# An antibody Fv against a Robiginitomaculaceae peptidase S26 domain

The Fv covers an arginine-rich surface, made mostly of strands and loops, on a peptidase S26 domain-containing protein from Robiginitomaculaceae. Every structure here is a computational estimate, as is every gain, loss or tie.

Target: MFEIVKVRGMSMHPTLAPGDYLILTKARSQMKNLRAGFVVVVDHPKFGIIVKRIKSRGANHIRLIGDGTTSTDSDRLGDIPLSWIKGRVRLIITPKGIRRL

Starting Fv: VH: EVQLQESGPSLVKPSQTLSLTCSVTGDSITDDEWSWIRKFPGNKLEYMGYIDYDGDTYYHPSLKSRISITRDTSKNQYYLQLNSVTTEDTATYYCASSAAFVWGAGTTVTVSS VL: DIVLTQSPATLSVTPGDSVSLSCRASQSVEEMLHWYQQKSHESPRLLIKYAKILKSGIPSRFSGSGSGTDFTLSINSVETEDFGMYFCQQSYGNLYTFGGGTKLEIK

Computed backbone of the complex, before any changes:
Amino acid sequence: MFEIVKVRGMSMHPTLAPGDYLILTKARSQMKNLRAGFVVVVDHPKFGIIVKRIKSRGANHIRLIGDGTTSTDSDRLGDIPLSWIKGRVRLIITPKGIRRL
Amino acid sequence: EVQLQESGPSLVKPSQTLSLTCSVTGDSITDDEWSWIRKFPGNKLEYMGYIDYDGDTYYHPSLKSRISITRDTSKNQYYLQLNSVTTEDTATYYCASSAAFVWGAGTTVTVSS
Amino acid sequence: DIVLTQSPATLSVTPGDSVSLSCRASQSVEEMLHWYQQKSHESPRLLIKYAKILKSGIPSRFSGSGSGTDFTLSINSVETEDFGMYFCQQSYGNLYTFGGGTKLEIK
């Protein structure tokens, strides 16, 4: 139904912090309508589990960017096939409480 | 880096169709949302509409009867057509990448006899 | 459509003052709210995306806050280069809209 993923890096600062836990949805309506601005978790064959914001959407792929970085993330990560997306982040569990995305 | 450049006439007569071209470099128009935005005299901005990565279009309700946004993926260009213009359509017109937040330099169009 | 109401319409300040500009949405836009600056004879410049994220290269005296319907752009210690128009824009629905703008001018 849903998955829980722990945040480990600073690339999504200030939206996410290391130690935050993410609750993902894989609901078909959410996955079909992925667009720029959504935060997703990707299972990358080279880099493992990463969390990033969608920079742009194409027909069969997305491009990713971290909130605390420049646009160079999309060049380094390239086109991300939709099949690598584990889900869209909807809830963030922090030491201060739960925040919705 | 993505760059956008508007081109088209600077003067259009009332009742005619305003046609503008946006040429895009540094990204493919089959990604992102590609927008037309205008600024009126008096510094008011209007988001006219956009064409999505799959070719679907979304228009401001006040323009829906007279606006058309199309694209040519082989030229990496997208277009604005605004029918039946009046002097109230005098504005600076911008093309923009919605998701990348990049704007063209703008082109001023005057609607006058 | 989603109406964005910016206030005040005009804000007159002296360089060095700190200011806050308001944008209120007619319905929740979550965090899909962006802030632009437009100076005379220039294209609009993105300052803040997704309510709080400072665009690379924008001075840290700019910051954004809020979610849902109430958003604020803050400028800590206004500089002479900051005078101009400020617009909010939402991308929550399929029909994106701008606010009416706030003019920041020298007192």

Numbering is sequential along each chain. Binder residues carry HC (heavy chain) or LC (light chain), and unprefixed residues belong to the target. Each candidate is built on the reference, the best design so far, and compared with it.

## The interface rim and CDR3 loops

The first candidate is HC T30F + LC Y96F. HC T30 grazes R57, G58 and A59, while LC Y96 hydrogen-bonds to R35. Predicted affinity falls sharply, and no reliable pose emerges. Either the added bulk or the missing hydroxyl could be responsible.

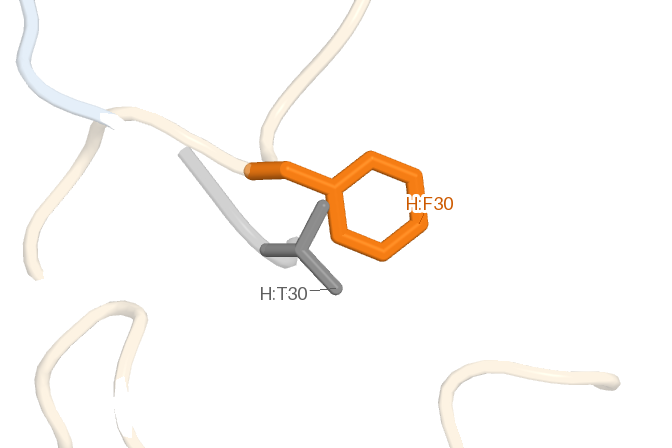
HC T30F laid onto the reference pose, with no target residue near enough to draw; close-ups show old side chains gray, new ones orange and target residues blue. Throughout, dashed lines are the polar contacts of just the one model drawn; the text goes by what most predictions agree on, which may be fewer bonds.

LC S56I replaces a serine that just brushes T70. The candidate scores below the reference. The isoleucine finds no lasting contact and the pose shifts: HC D27 and HC D32 engage K55, while hydrogen bonds to H61 and the R57 backbone disappear. HC D31 ends up near the like-charged D75, which may add to the cost.

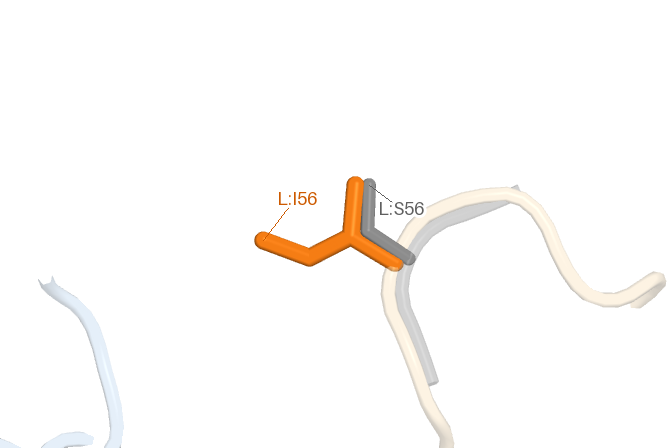
LC S56I, with the old binder laid onto the new pose and no target residue near enough to draw.

HC A99I + LC I53V changes an alanine lightly touching A36 and K55, and an isoleucine resting against D67. Predicted affinity decreases steeply, and the complex cannot be placed with confidence. Crowding in CDR-H3 or thinner packing at D67 could explain it.

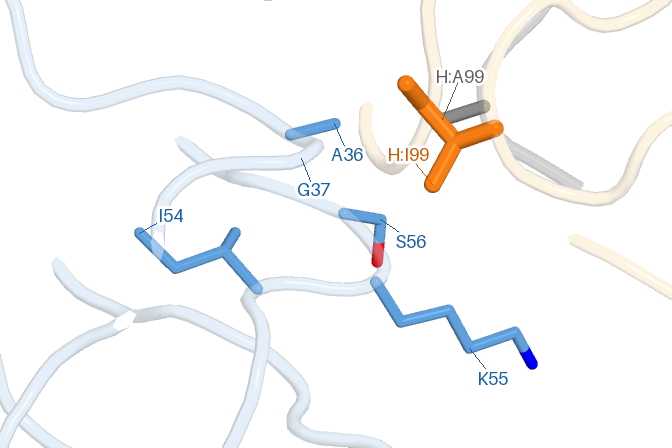
HC A99I near A36, G37 and K55.

## The R57–R63 patch and light-chain contacts

HC D31Y removes an aspartate that hydrogen-bonds to H61 and forms a salt bridge with R63. Predicted affinity rises, and this candidate becomes the reference. The tyrosine lies against R57, G58, H61 and R63 and hydrogen-bonds to D79, while LC E31 gains a salt bridge with R53. A broad ring with a polar tip appears to suit this patch better than a small acid.

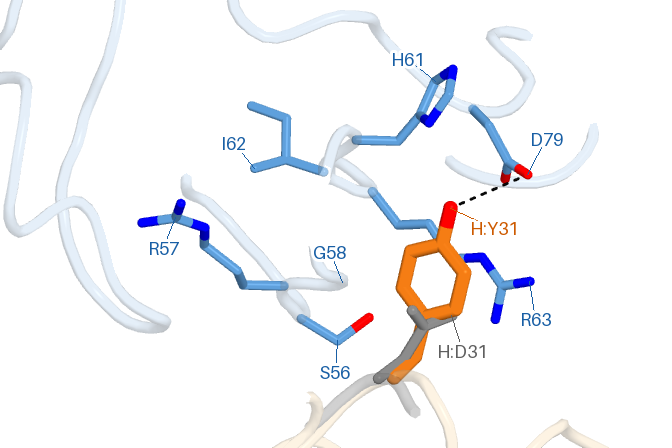
HC D31Y among R57, G58, H61, R63 and D79.

HC Y31S + LC Y96P replaces that tyrosine and another that now only skims R35. The candidate scores far below the reference and has no dependable pose. Serine is probably too short to cover the patch, and proline may also distort CDR-L3.

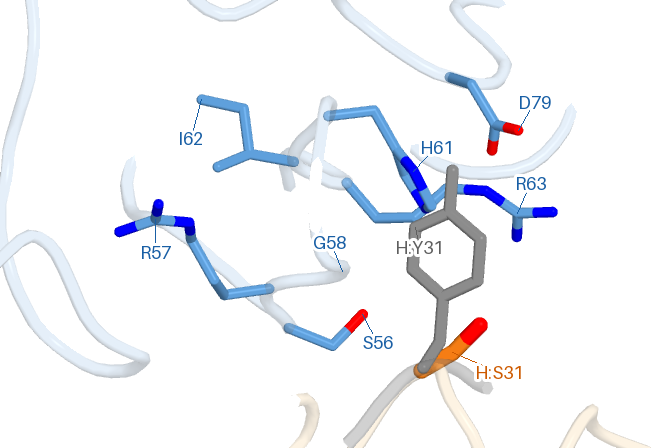
HC Y31S beside R57, H61, R63 and D79.

In HC Y53D + LC M32N, the original tyrosine hydrogen-bonds to R57 and lies along R57, G58 and A59, while the methionine contacts G37 and F38. Predicted affinity falls heavily, leaving the binding mode uncertain. Both substitutions give up nonpolar surface, a plausible cost even though aspartate complements the target's charge.

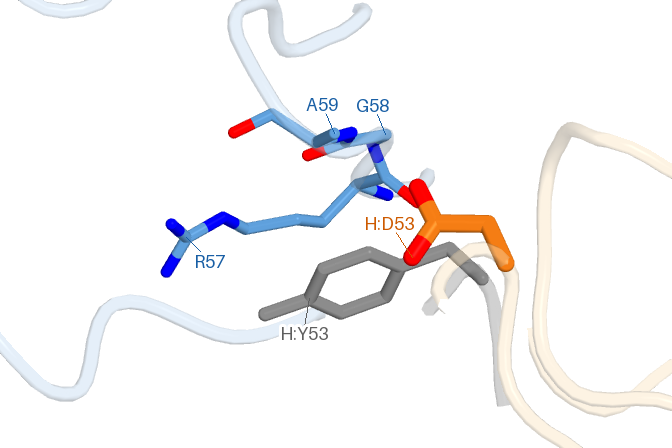
HC Y53D overlaid on the reference pose near R57, G58 and A59.

HC D27Y + LC E30F exchanges two acids for aromatics. HC D27 forms a salt bridge with R63, and LC E30 pairs with R88 and R90. Predicted affinity is essentially unchanged, and the reference stays. HC Y27 rests on S56 and hydrogen-bonds to it, HC Y31 also reaches S56, and LC F30 meets R100 and L101. The new contacts may roughly repay the lost salt bridges.

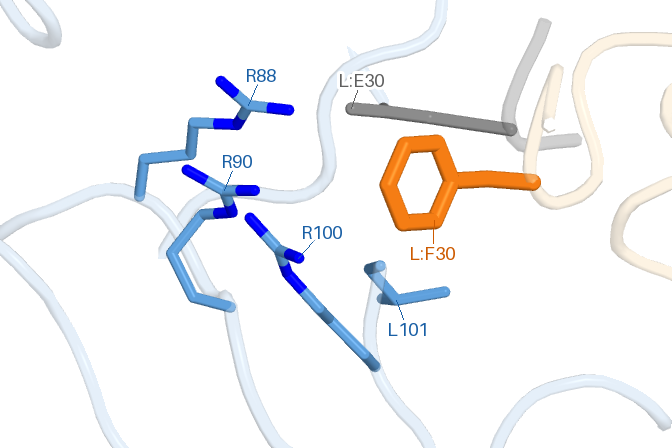
LC E30F with R88, R90, R100 and L101.

HC Y53T alone alters the tyrosine lining R57–A59. Predicted affinity decreases greatly, and no convincing pose is found. Threonine retains a hydroxyl, so the ring's reach and flat surface are probably what matter.

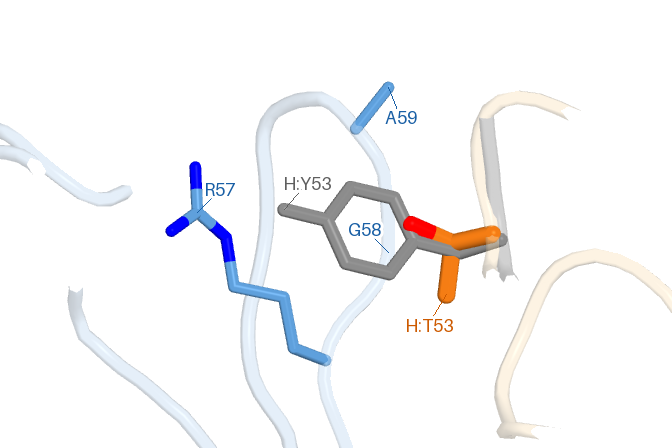
HC Y53T on the reference pose beside R57, G58 and A59.

## Around G37 and R53

LC Y50W enlarges a residue that sits against G37 and R53 and hydrogen-bonds to the G37 backbone. It scores below the reference. Tryptophan keeps that packing and adds A36, but the hydrogen bond goes and LC M32 loses contact with G37. The larger ring seems to fit less well.

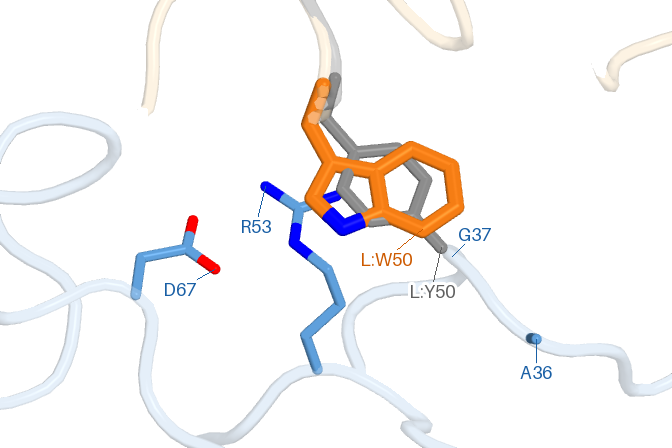
LC Y50W against A36, G37 and R53.

HC Y53R + LC Y50F changes the tyrosines that hydrogen-bond to R57 and G37, respectively. Predicted affinity falls a long way, with no trustworthy pose. Arginine may be repelled by R57, and phenylalanine has no hydroxyl to offer G37.

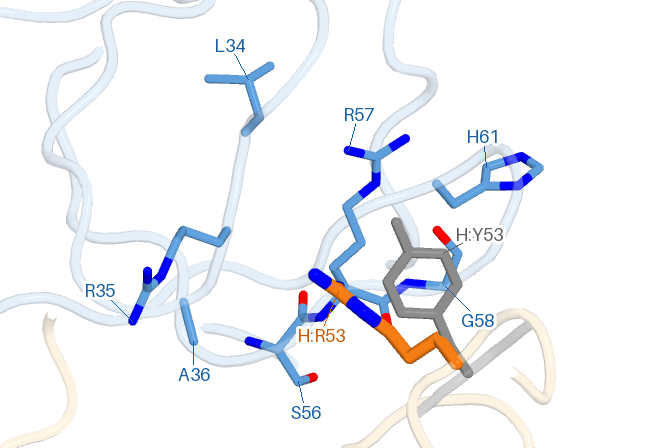
HC Y53R superimposed on the reference pose, with R35, R57, G58 and H61.

## CDR-H1 and the R88–L101 edge

HC Y31K + LC K52G replaces the ring spanning R57 to R63 and a lysine close to the similarly charged R99. The candidate scores far below the reference, and its placement is unresolved. Any relief near R99 is perhaps outweighed by putting lysine between arginines.

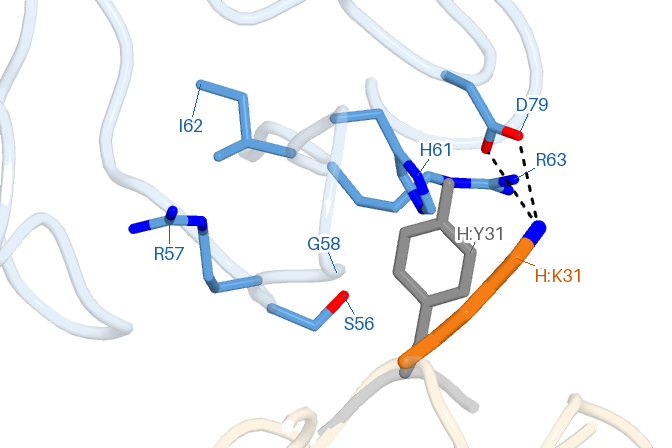
HC Y31K near R57, H61, R63 and D79.

LC E30L + LC Y92S changes the glutamate paired with R88 and R90, and a tyrosine whose backbone hydrogen-bonds to R35. Predicted affinity increases, so both substitutions enter the reference. The leucine only grazes R90, R100 and L101, and the serine keeps the backbone bond. LC G93 gains its own backbone bond to R35, LC K52 meets P14, LC E31 switches from R53 to R99, and LC M32 leaves F38. The benefit may come from this resettling, though neither substitution can be credited alone.

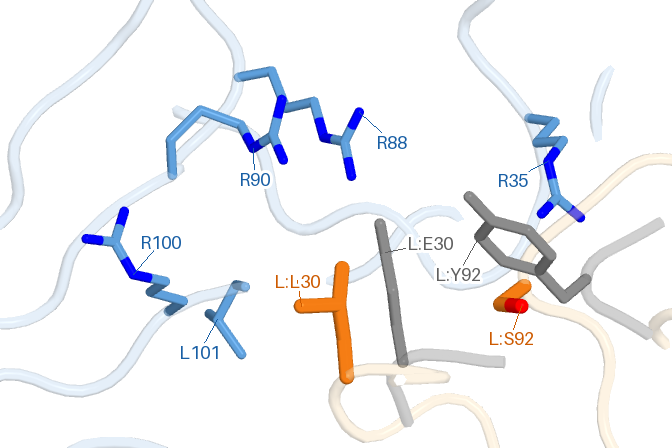
LC E30L + LC Y92S with R35, R88, R90, R100 and L101.

## The S56 strand and R35 loop

HC Y31D + HC A99P returns aspartate to the R57–R63 patch and replaces an alanine now resting on S56. Predicted affinity decreases markedly. The aspartate makes only glancing contacts, and the proline none that persist. LC M32 regains F38, but HC D27 loses its R63 salt bridge and HC D32 its backbone bond to R57. This fits the earlier preference for tyrosine, although proline may contribute.

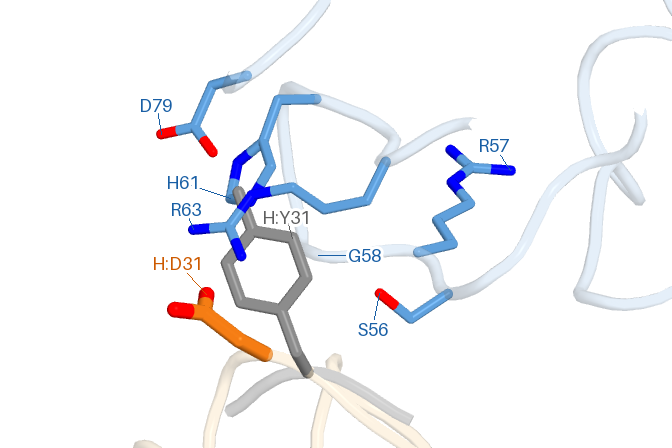
HC Y31D beside S56, R57, H61, R63 and D79.

HC D54R + HC A99F enlarges an aspartate at the fringe of A59 and the alanine against S56. The result scores far below the reference, without a well-defined pose. Extra positive charge on a basic surface and crowding by the ring are both possible causes.

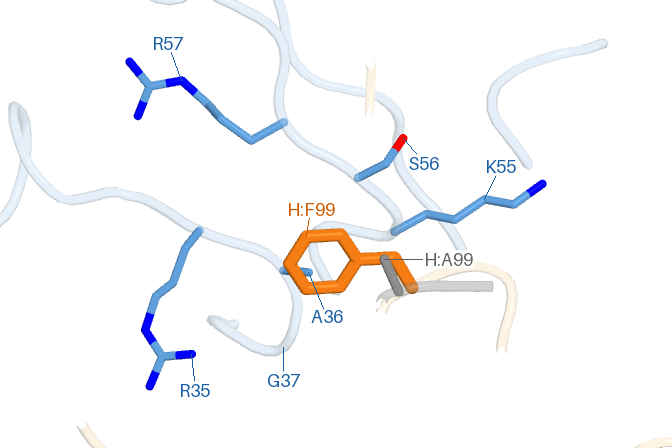
HC A99F placed on the reference pose near A36, K55 and S56.

HC A100G + LC S92Q changes an alanine with no stable target contact and the serine whose backbone binds R35. Predicted affinity rises, and the reference takes both substitutions. The glycine also stays clear of the target, the glutamine keeps the backbone bond, and HC D32 replaces HC A99 against S56. These small changes do not clearly explain the gain.

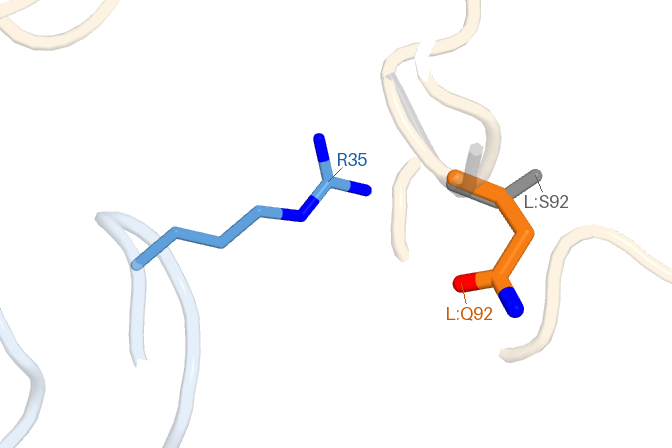
LC S92Q next to R35.

HC Y31R + LC G93N alters the tyrosine bonded to D79 and the glycine whose backbone binds R35. Predicted affinity falls steeply, and no pose is credible. Arginine would face R57 and R63, while asparagine may disfavor the backbone shape that glycine allows.

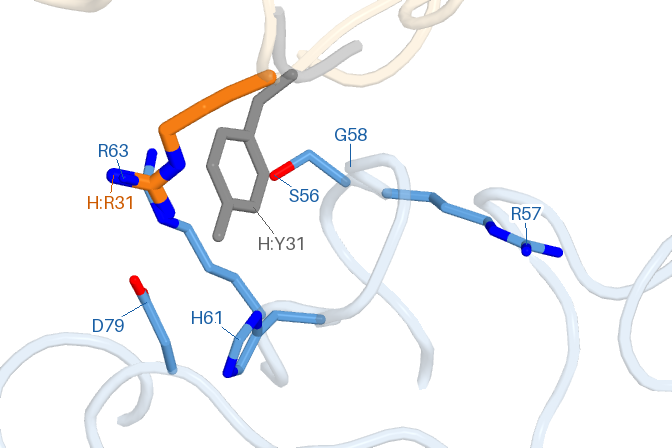
HC Y31R laid onto the reference pose among R57, H61, R63 and D79.

LC Y50T + LC G93S replaces the ring against G37 and R53, along with the same R35-bound glycine. This candidate scores far below the reference. The threonine scarcely reaches R53, and the serine only brushes R35, without the backbone bond. LC E31 also parts from L101, and LC I53 from P14, suggesting a general loosening of the light chain's hold.

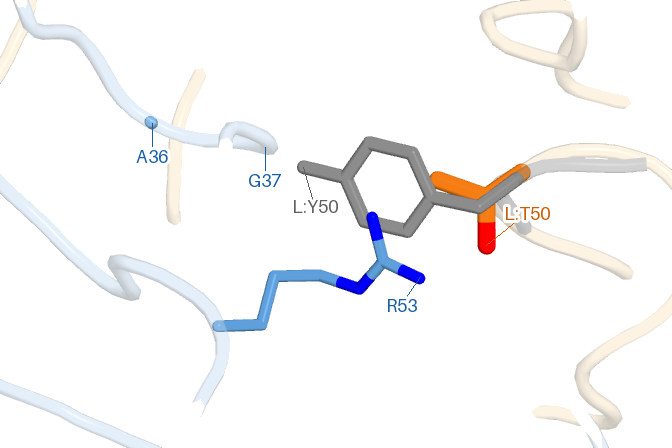
LC Y50T near A36, G37 and R53.

## The resulting interface

The best design carries HC D31Y + HC A100G + LC E30L + LC Y92Q. Its predicted affinity is far above that of the start, and its interface is modelled with confidence.

Final Fv: VH: EVQLQESGPSLVKPSQTLSLTCSVTGDSITYDEWSWIRKFPGNKLEYMGYIDYDGDTYYHPSLKSRISITRDTSKNQYYLQLNSVTTEDTATYYCASSAGFVWGAGTTVTVSS VL: DIVLTQSPATLSVTPGDSVSLSCRASQSVLEMLHWYQQKSHESPRLLIKYAKILKSGIPSRFSGSGSGTDFTLSINSVETEDFGMYFCQQSQGNLYTFGGGTKLEIK

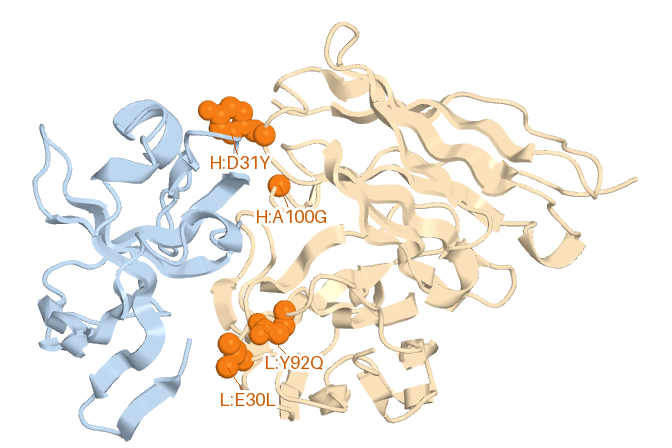
The whole final complex, with the target pale blue, the binder pale orange and side chains that differ from the start as orange spheres.

The predictions favor tyrosines at HC 31, covering R57–R63 and reaching D79, at HC 53 along R57–A59, and at LC 50 against G37 and R53. Each position has support from a single substitution. Around them, HC D27 pairs with R63, HC D32 bonds to the R57 backbone, LC E31 pairs with R99, and LC M32 and LC I53 supply nonpolar packing.

R35 is held by LC Y96 and the backbone of LC 91–93. Glycine appears preferable at LC 93, while LC 92 accepts varied side chains. LC 30 needs no acid, and its leucine settles against R100.

The predictions argue against shrinking the key tyrosines, tryptophan at LC 50 and isoleucine at LC 56. Bulk or proline at HC 99 and positive charge facing R57–R63 also look unfavorable, though those appear only in paired substitutions. Basic as this surface is, it seems to reward well-fitted rings and backbone hydrogen bonds more than acids alone.